Reading a nanobody interface through its mutations

The target is a stress-response A/B barrel domain-containing protein from Rhodobacterales.

Target sequence: MIRHCVMLDVPSAAIKDLEVALRDLETLTRTLPGISGFVAGPNRDFEDKTPGYSYGFTLDAKDAAALQSYADDPAHQAIGRRLVALCPKGGDGILVYDLETAN

Starting nanobody, numbered sequentially along the chain: QVQLQESGGGLVQAGGSLRLSCTTSGFTSGTIALSWFRQAPGEEREFVGAINLETGNLYYADSVKGRFTISRDNAKNTFYLQMNSLKTEDTAVYYCAAIKLLPGPFSSTQYWGQGTQVTVSS

Computed backbone of the complex, before any changes:
């Protein structure tokens, strides 16, 4: 299984529009085979390690093929453009971890 | 190639106003945002405000909200920052920037102007 983790550098002024985009993304993931476990929320950064990365989400992909199909989905790509536009640094403000896990 | 050129910087007294211009050229269909940043000496570059080119939505940093206004003139390919009620802490080099999408998930590049100096005296 692959845990897809995303952190976003977004200004406070853009959080409402970000929440709309992430609700649309959650709805999309329910239609995608092998994709589950979507959660999103603010980064509390309790250890002060990630300044600027104010919001994030995670999801689980069954395998690399499921994650690739998610990445290639046209509706996901449209939502991805909305996320890039909300980040002042564009794509350079989006941090992605793909963690390989047992199962 | 996307090109950006700022103008309109200068010296102004506190409480005054300035209008910055950013002339844009070489835009393609993948250009999705225009933004203003500023950098004071010894500080990191700070977000000031942006427009989403697909939606027209405007976003402002809390420090400038209510004092600064972003607008565009599409016929002139010009992006503006109207700065009112200026404070000494607004002193910085102001940069115009653009975000262009690249192929791949979350892939983009930024284009930057050379910057224009704004100095607010007390």
């Amino acid at each position: 299984m692959i845990r897809h983790c995303v952190m976003l550098d977004v200004p406070s002024a853009a959080i409402k529009d970000l929440e709309v985009a992430l609700r649309d993304l959650e709805t999309l993931t329910r239609t995608l085979p092998g994709i589950s476990g979507f959660v999103a929320g603010p980064n509390r950064d309790f250890e002060d390690k990630t300044p600027g990365y104010s919001y994030g989400f995670t999801l689980d992909a069954k395998d690399a093929a499921a994650l690739q199909s998610y990445a290639d989905d046209p509706a996901h790509q449209a939502i991805g453009r909305r996320l890039v536009a909300l980040c002042p640094k564009g794509g350079d403000g989006i941090l992605v971890y793909d963690l390989e896990t047992a199962n | 190639q996307v090109q950006l050129q700022e103008s309109g910087g200068g010296l102004v007294q506190a409480g005054g106003s300035l209008r910055l211009s950013c002339t844009t050229s070489g835009f393609t269909s993948g250009t999705i945002a225009l933004s203003w940043f500023r950098q004071a000496p010894g500080e990191e570059r700070e977000f000031v405000g942006a427009i989403n080119l697909e939606t027209g939505n405007l976003y402002y940093a809390d420090s400038v909200k209510g004092r600064f206004t972003i607008s565009r003139d599409n016929a002139k390919n010009t992006f503006y920052l109207q700065m009112n009620s200026l404070k000494t802490e607004d002193t910085a080099v102001y940069y115009c920037a653009a975000i262009k999408l690249l192929p791949g998930p979350f892939s983009s590049t930024q284009y930057w102007g050379q910057g224009t100096q704004v100095t607010v005296s007390s």

All structures and binding outcomes here are computed predictions, not measurements.

The binder bearing p.Ile32Met is predicted to underperform the starting design, our incumbent. In CDR1, Ile32 rests against Val84 and Ala85 on a target helix, whereas methionine keeps only Ala85. Both side chains are hydrophobic, so the branched shape of isoleucine probably matters.

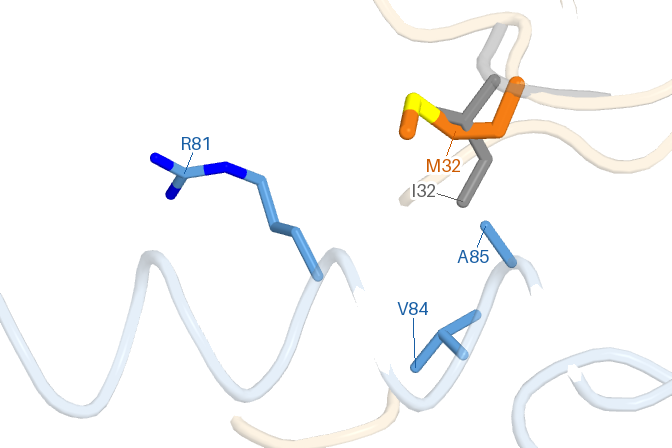
The p.Ile32Met mutation, with the old side chain in gray, the new one in orange, and target Arg81, Val84 and Ala85 in blue. Only one of the repeated predictions is pictured each time, with dashes for its possible hydrogen bonds; the text counts only contacts that most of the models share.

Once p.Asn52Met is made, the binder is expected to grip the target far more loosely than the incumbent does. Asn52, in CDR2, only grazes target Ala85. The methionine candidate cannot be placed reliably on the target, so its contacts offer no explanation.

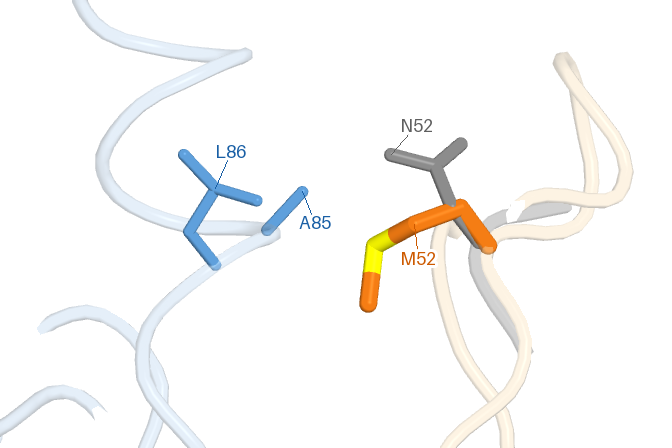
The p.Asn52Met mutation beside target Ala85 and Leu86.

In predicted binding, the p.Ile32Tyr candidate is impaired relative to the incumbent. The aromatic ring lies against target Arg81 and gives up both Val84 and Ala85. Like methionine, tyrosine loses Val84, which suggests that this nonpolar contact is worth preserving.

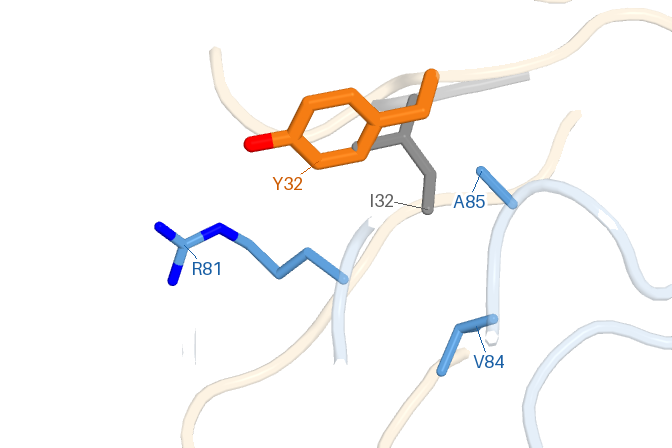
The p.Ile32Tyr mutation with target Arg81, Val84 and Ala85.

Compared with the incumbent, p.Asn57Pro produces looser modelled binding. Asn57 in CDR2 hydrogen-bonds to target Asp17, which proline merely brushes. Proline has no hydrogen-bond donor and also restricts the backbone, and either property could contribute.

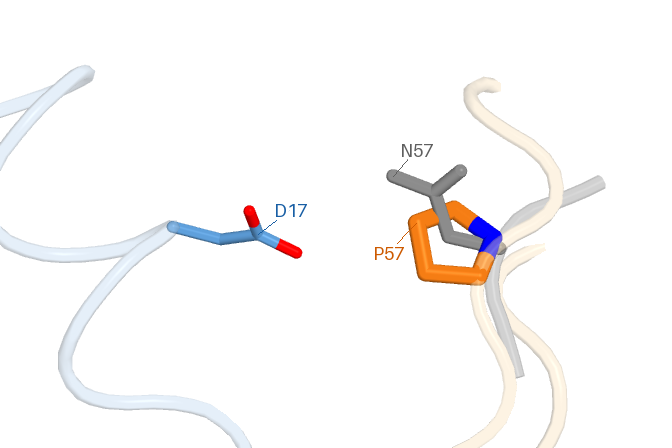
The p.Asn57Pro mutation near target Asp17.

The binder carrying p.Phe106Gly is predicted to fall behind the incumbent. In CDR3, Phe106 covers a nonpolar target patch formed by helix residues Gly80, Leu83 and Val84 and strand residues Ile94 and Val96. Glycine makes only glancing contact with target Val84 and Gly91, probably leaving that patch uncovered.

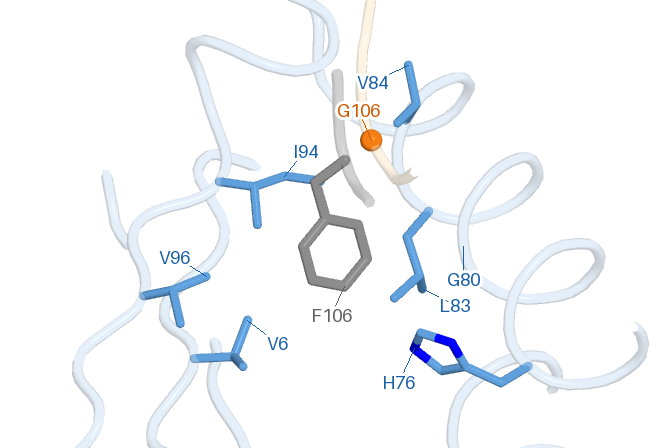
The p.Phe106Gly mutation with target residues including Gly80, Leu83, Val84, Ile94 and Val96.

With p.Asn52Tyr in place, the binder is expected to hold the target far more loosely than the incumbent does. Where asparagine hardly reaches target Ala85, tyrosine presses against Ala85 and Leu86 and hydrogen-bonds to the backbone of both. These added contacts do not explain the loss. Since methionine also fares badly, this position may have little room for a larger residue.

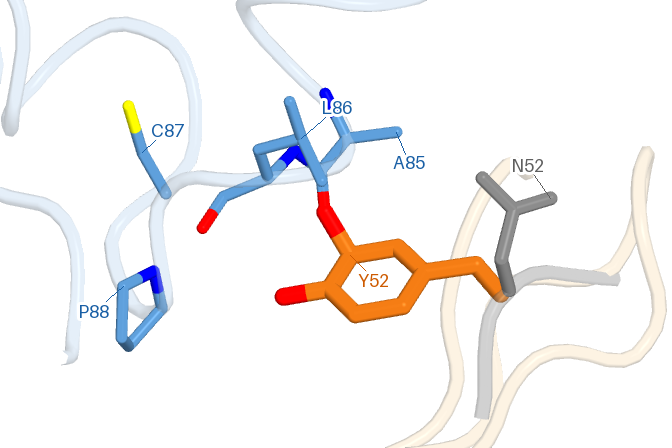
The p.Asn52Tyr mutation beside target Ala85, Leu86, Cys87 and Pro88.

Computed binding for the p.Tyr59Asn candidate is severely impaired. The incumbent's Tyr59, in CDR2, lies across target Ala13, Ala14, Asp17 and Leu86 and hydrogen-bonds to Asp17. No dependable bound arrangement emerges with asparagine, which is plausibly too short to supply the same packing and hydrogen bond.

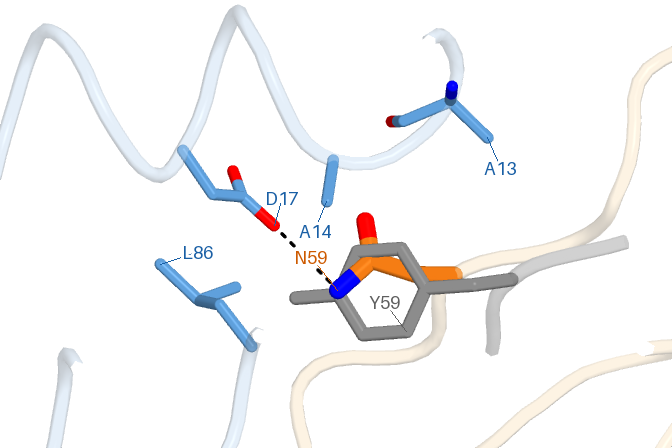
The p.Tyr59Asn mutation with target Ala13, Ala14, Asp17 and Leu86.

Against the incumbent, p.Ile99Arg + p.Leu101Ala in CDR3 produces weaker predicted binding. Ile99 touches target Gly90; arginine keeps that contact, leans on Pro88 and hydrogen-bonds to the backbone of Ala85, Cys87 and Pro88. Shortening binder Leu101 retains target Arg81 but loses Val84, and binder Gln110 comes away from target Lys89. The lost packing may outweigh the new bonds, though neither mutation can be blamed separately.

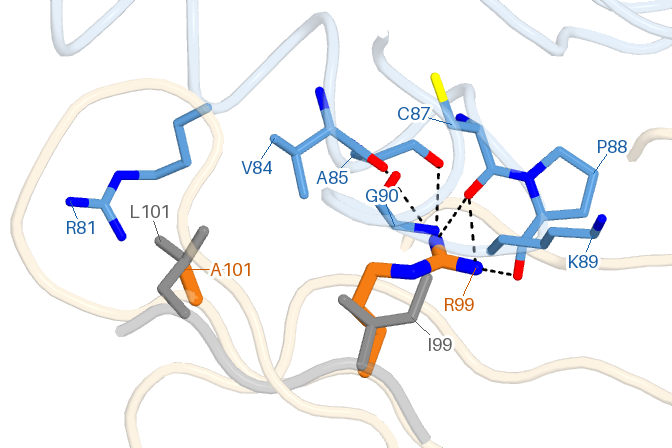
The p.Ile99Arg + p.Leu101Ala mutations with target residues including Arg81, Val84, Pro88 and Gly90.

The binder bearing p.Phe106Tyr is predicted to outperform the incumbent. Tyrosine preserves the ring's contacts with target Gly80, Leu83, Val84, Ile94 and Val96 and adds a hydrogen bond to His76. The gain probably comes from a hydroxyl finding a polar partner at no cost to hydrophobic packing. This candidate becomes the incumbent.

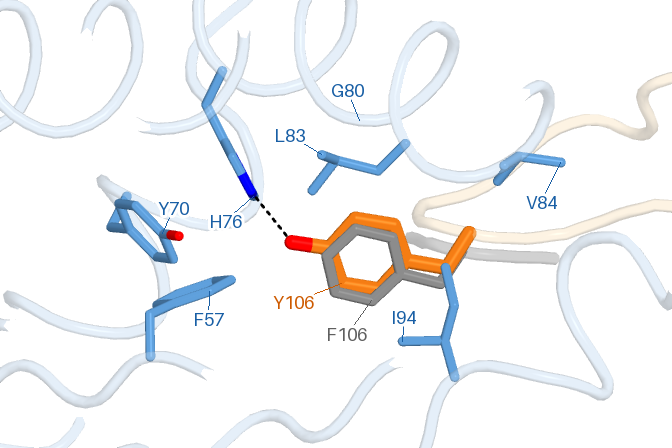
The p.Phe106Tyr mutation with target residues including His76, Gly80, Leu83, Val84 and Ile94.

Once p.Gln110Glu is made, the modelled grip is far looser than that of the new incumbent. Gln110 in CDR3 hydrogen-bonds to the backbone of target Pro88 and rests against Lys89. Glutamate keeps the Lys89 contact but cannot donate that bond, and it brings a negative charge close to target Asp92. Both effects probably hurt, despite the nearly identical shape.

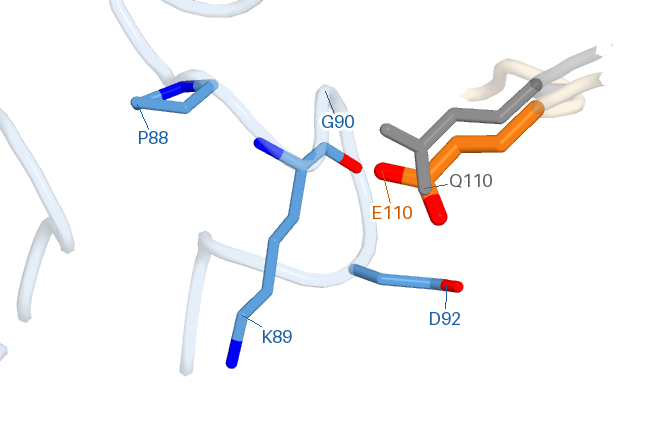
The p.Gln110Glu mutation beside target Pro88, Lys89, Gly90 and Asp92.

In predicted binding, the p.Ile32Gln candidate is greatly impaired. Isoleucine's packing against target Val84 and Ala85 dwindles to a faint touch on Ala85. As with methionine and tyrosine, Val84 is lost, and a polar amide seems poorly suited to this nonpolar surface.

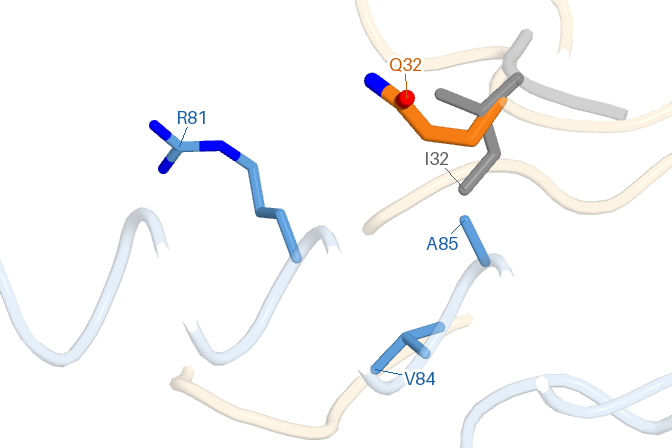
The p.Ile32Gln mutation with target Arg81, Val84 and Ala85.

Compared with the incumbent, p.Gly30Asp + p.Pro105Ile produces tighter computed binding. Neither original residue has a lasting target contact. Now Asp30 in CDR1 forms a salt bridge with target Arg81, and Ile105 in CDR3 sits against target His76. Arg81 also gains a hydrogen bond with the backbone of binder Ser29, plus packing and a salt bridge with binder Glu54. Surrounding this positive charge with acidic groups plausibly helps, but the mutations share the credit. Both are carried forward.

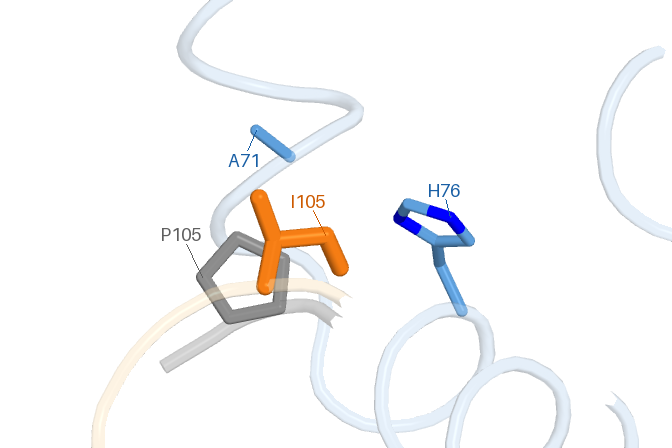
The p.Pro105Ile mutation near target Ala71 and His76.

The binder carrying p.Glu54Thr + p.Tyr59Trp is predicted to fall far short of the incumbent. In CDR2, Thr54 gives up glutamate's packing and salt bridge with target Arg81, and binder Ser29 and Asp30 lose their bonds to it too. Trp59 still covers target Ala13, Ala14 and Leu86 and adds Ala85, but loses Asp17. Polar links break at both sites, so the damage cannot be assigned to one mutation.

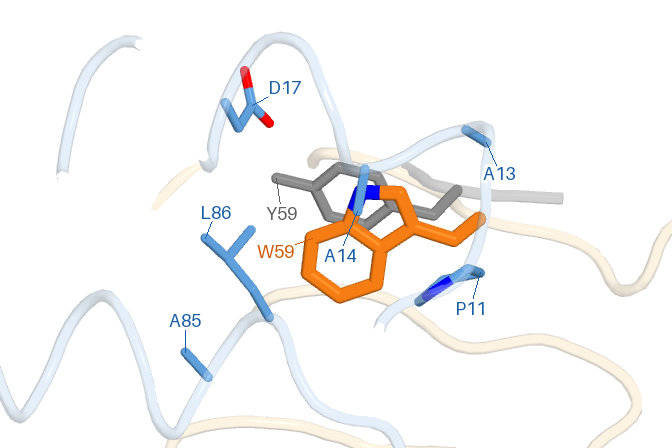
The p.Tyr59Trp mutation with target Pro11, Ala13, Ala14, Asp17, Ala85 and Leu86.

With p.Gln110Trp in place, the binder is expected to grip far more loosely than the incumbent does. Tryptophan lies against target Pro88 and Lys89, and its hydrogen bond goes to the backbone of Lys89 instead of Pro88. Glutamate also loses the Pro88 bond, which suggests that this particular interaction is hard to replace.

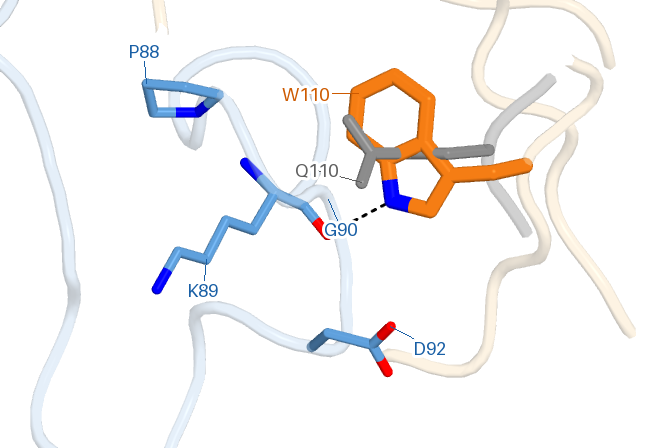
The p.Gln110Trp mutation beside target Pro88, Lys89, Gly90 and Asp92.

Modelled binding for the p.Glu54Asp candidate is improved. Aspartate, shorter by one methylene, keeps the salt bridge to target Arg81 without glutamate's packing, while binder Ile32 gains a contact with that arginine. The shorter acid may let Arg81 settle more favorably among its partners. This candidate takes over as the incumbent.

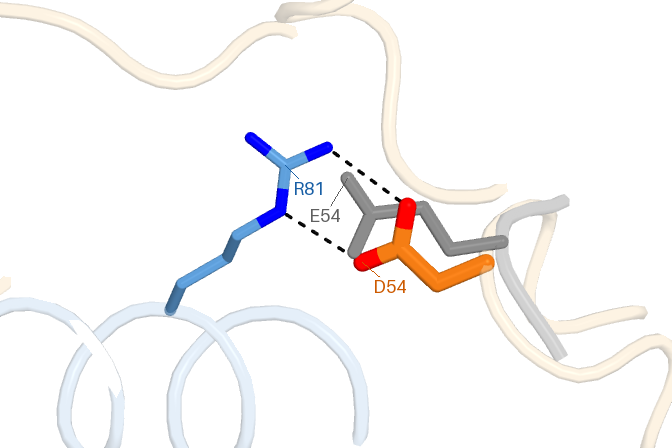
The p.Glu54Asp mutation near target Arg81.

Set against the incumbent, p.Asn57Arg produces roughly equivalent predicted binding. The hydrogen bond to target Asp17 becomes a salt bridge. The cost of desolvating and ordering a long, charged side chain may cancel the added attraction, and the binder keeps Asn57.

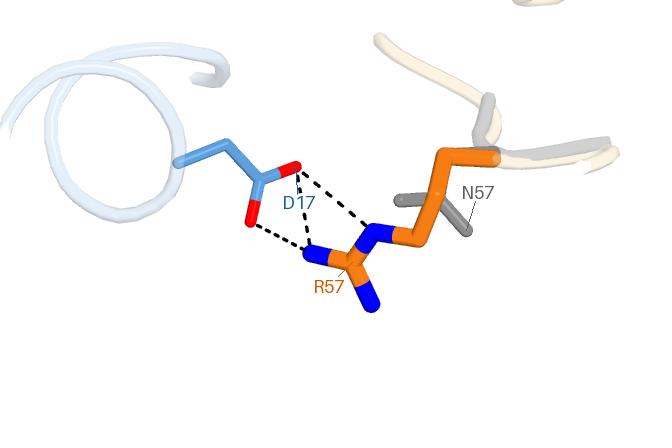
The p.Asn57Arg mutation near target Asp17.

The binder bearing p.Asp30Thr is predicted to perform much like the incumbent. Threonine only skims target Arg81, so the salt bridge from position 30 appears dispensable here, perhaps because binder Asp54 already pairs with that charge. This cautions against crediting the earlier double mutation to Asp30 alone. The incumbent retains Asp30.

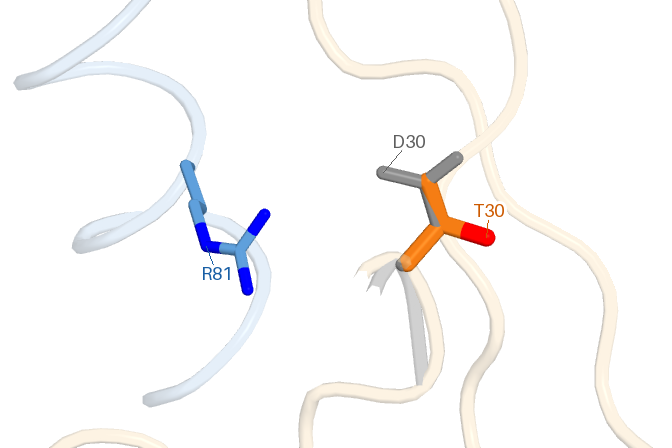
The p.Asp30Thr mutation near target Arg81.

Once p.Asn52Glu + p.Asp54Tyr is introduced, the computed grip is far looser than the incumbent's. Glu52 makes fuller contact with target Ala85 than asparagine does, but Tyr54 loses the salt bridge to target Arg81 and finds no stable partner. Binder Ser29, Asp30 and Ile32 also let go of Arg81. That collapse is a plausible cause, although enlarging residue 52 may contribute as well.

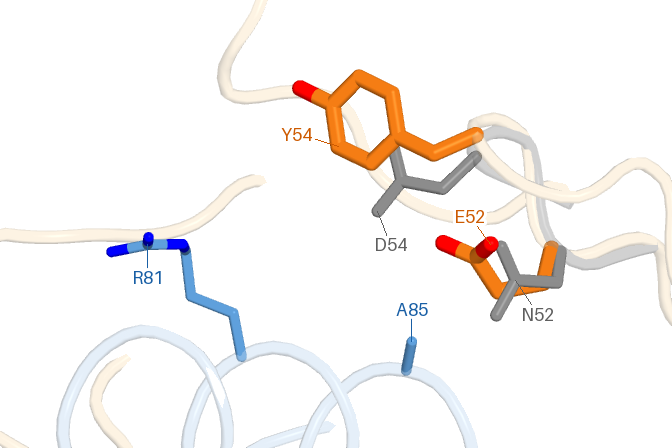
The p.Asn52Glu + p.Asp54Tyr mutations with target Arg81 and Ala85.

In predicted binding, the p.Ala33Trp candidate is severely impaired. Ala33 in CDR1 scarcely meets target Ala85, whereas tryptophan spreads over Ala85, Leu86, Cys87 and Pro88, and binder Asn52 gains a hydrogen bond to the Ala85 backbone. However, binder Ile32 loses target Arg81, and binder Tyr59 loses its packing against target Asp17 and Leu86. The bulky ring seems to gain its contacts by displacing more useful ones.

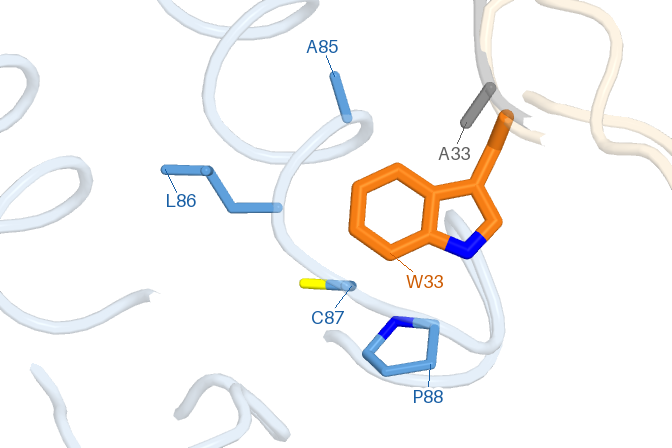
The p.Ala33Trp mutation beside target Ala85, Leu86, Cys87 and Pro88.

The best design overall carries p.Gly30Asp + p.Glu54Asp + p.Pro105Ile + p.Phe106Tyr and is predicted to bind far better than the start. Its interface is modelled with confidence, and in this complex binder Ile105 lies against target Ala71 rather than His76.

Final sequence: QVQLQESGGGLVQAGGSLRLSCTTSGFTSDTIALSWFRQAPGEEREFVGAINLDTGNLYYADSVKGRFTISRDNAKNTFYLQMNSLKTEDTAVYYCAAIKLLPGIYSSTQYWGQGTQVTVSS

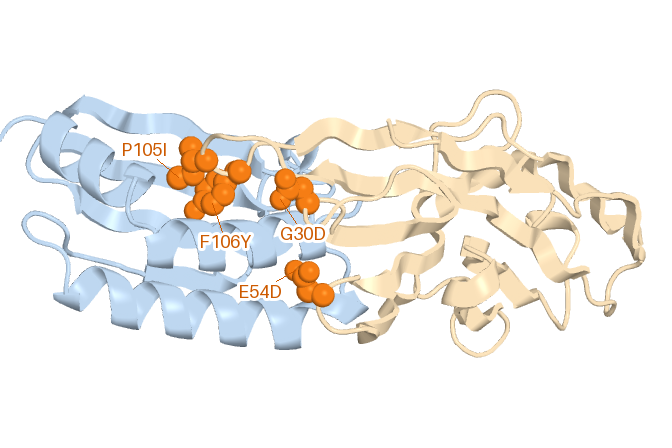
The whole final complex, with the target in pale blue, the binder in pale orange, and side chains that differ from the start as orange spheres.

Against this target, the predictions favor aromatic rings that both pack and hydrogen-bond: binder Tyr106 on the nonpolar patch beside target His76, and binder Tyr59 at target Asp17. They also favor a short acid at binder position 54 facing target Arg81, a branched hydrophobic isoleucine at 32 against target Val84, and a neutral glutamine at 110 bonding to the backbone of target Pro88. Binder Asp30 and Ile105 help as a pair, though threonine serves about as well at 30, and position 57 accepts asparagine or arginine as a partner for target Asp17.

The same predictions argue against enlarging binder residues 33 and 52, removing the ring at 59 or 106, putting proline at 57, or placing an acid near target Asp92. Added contacts tend to pay off when the established ones survive alongside them.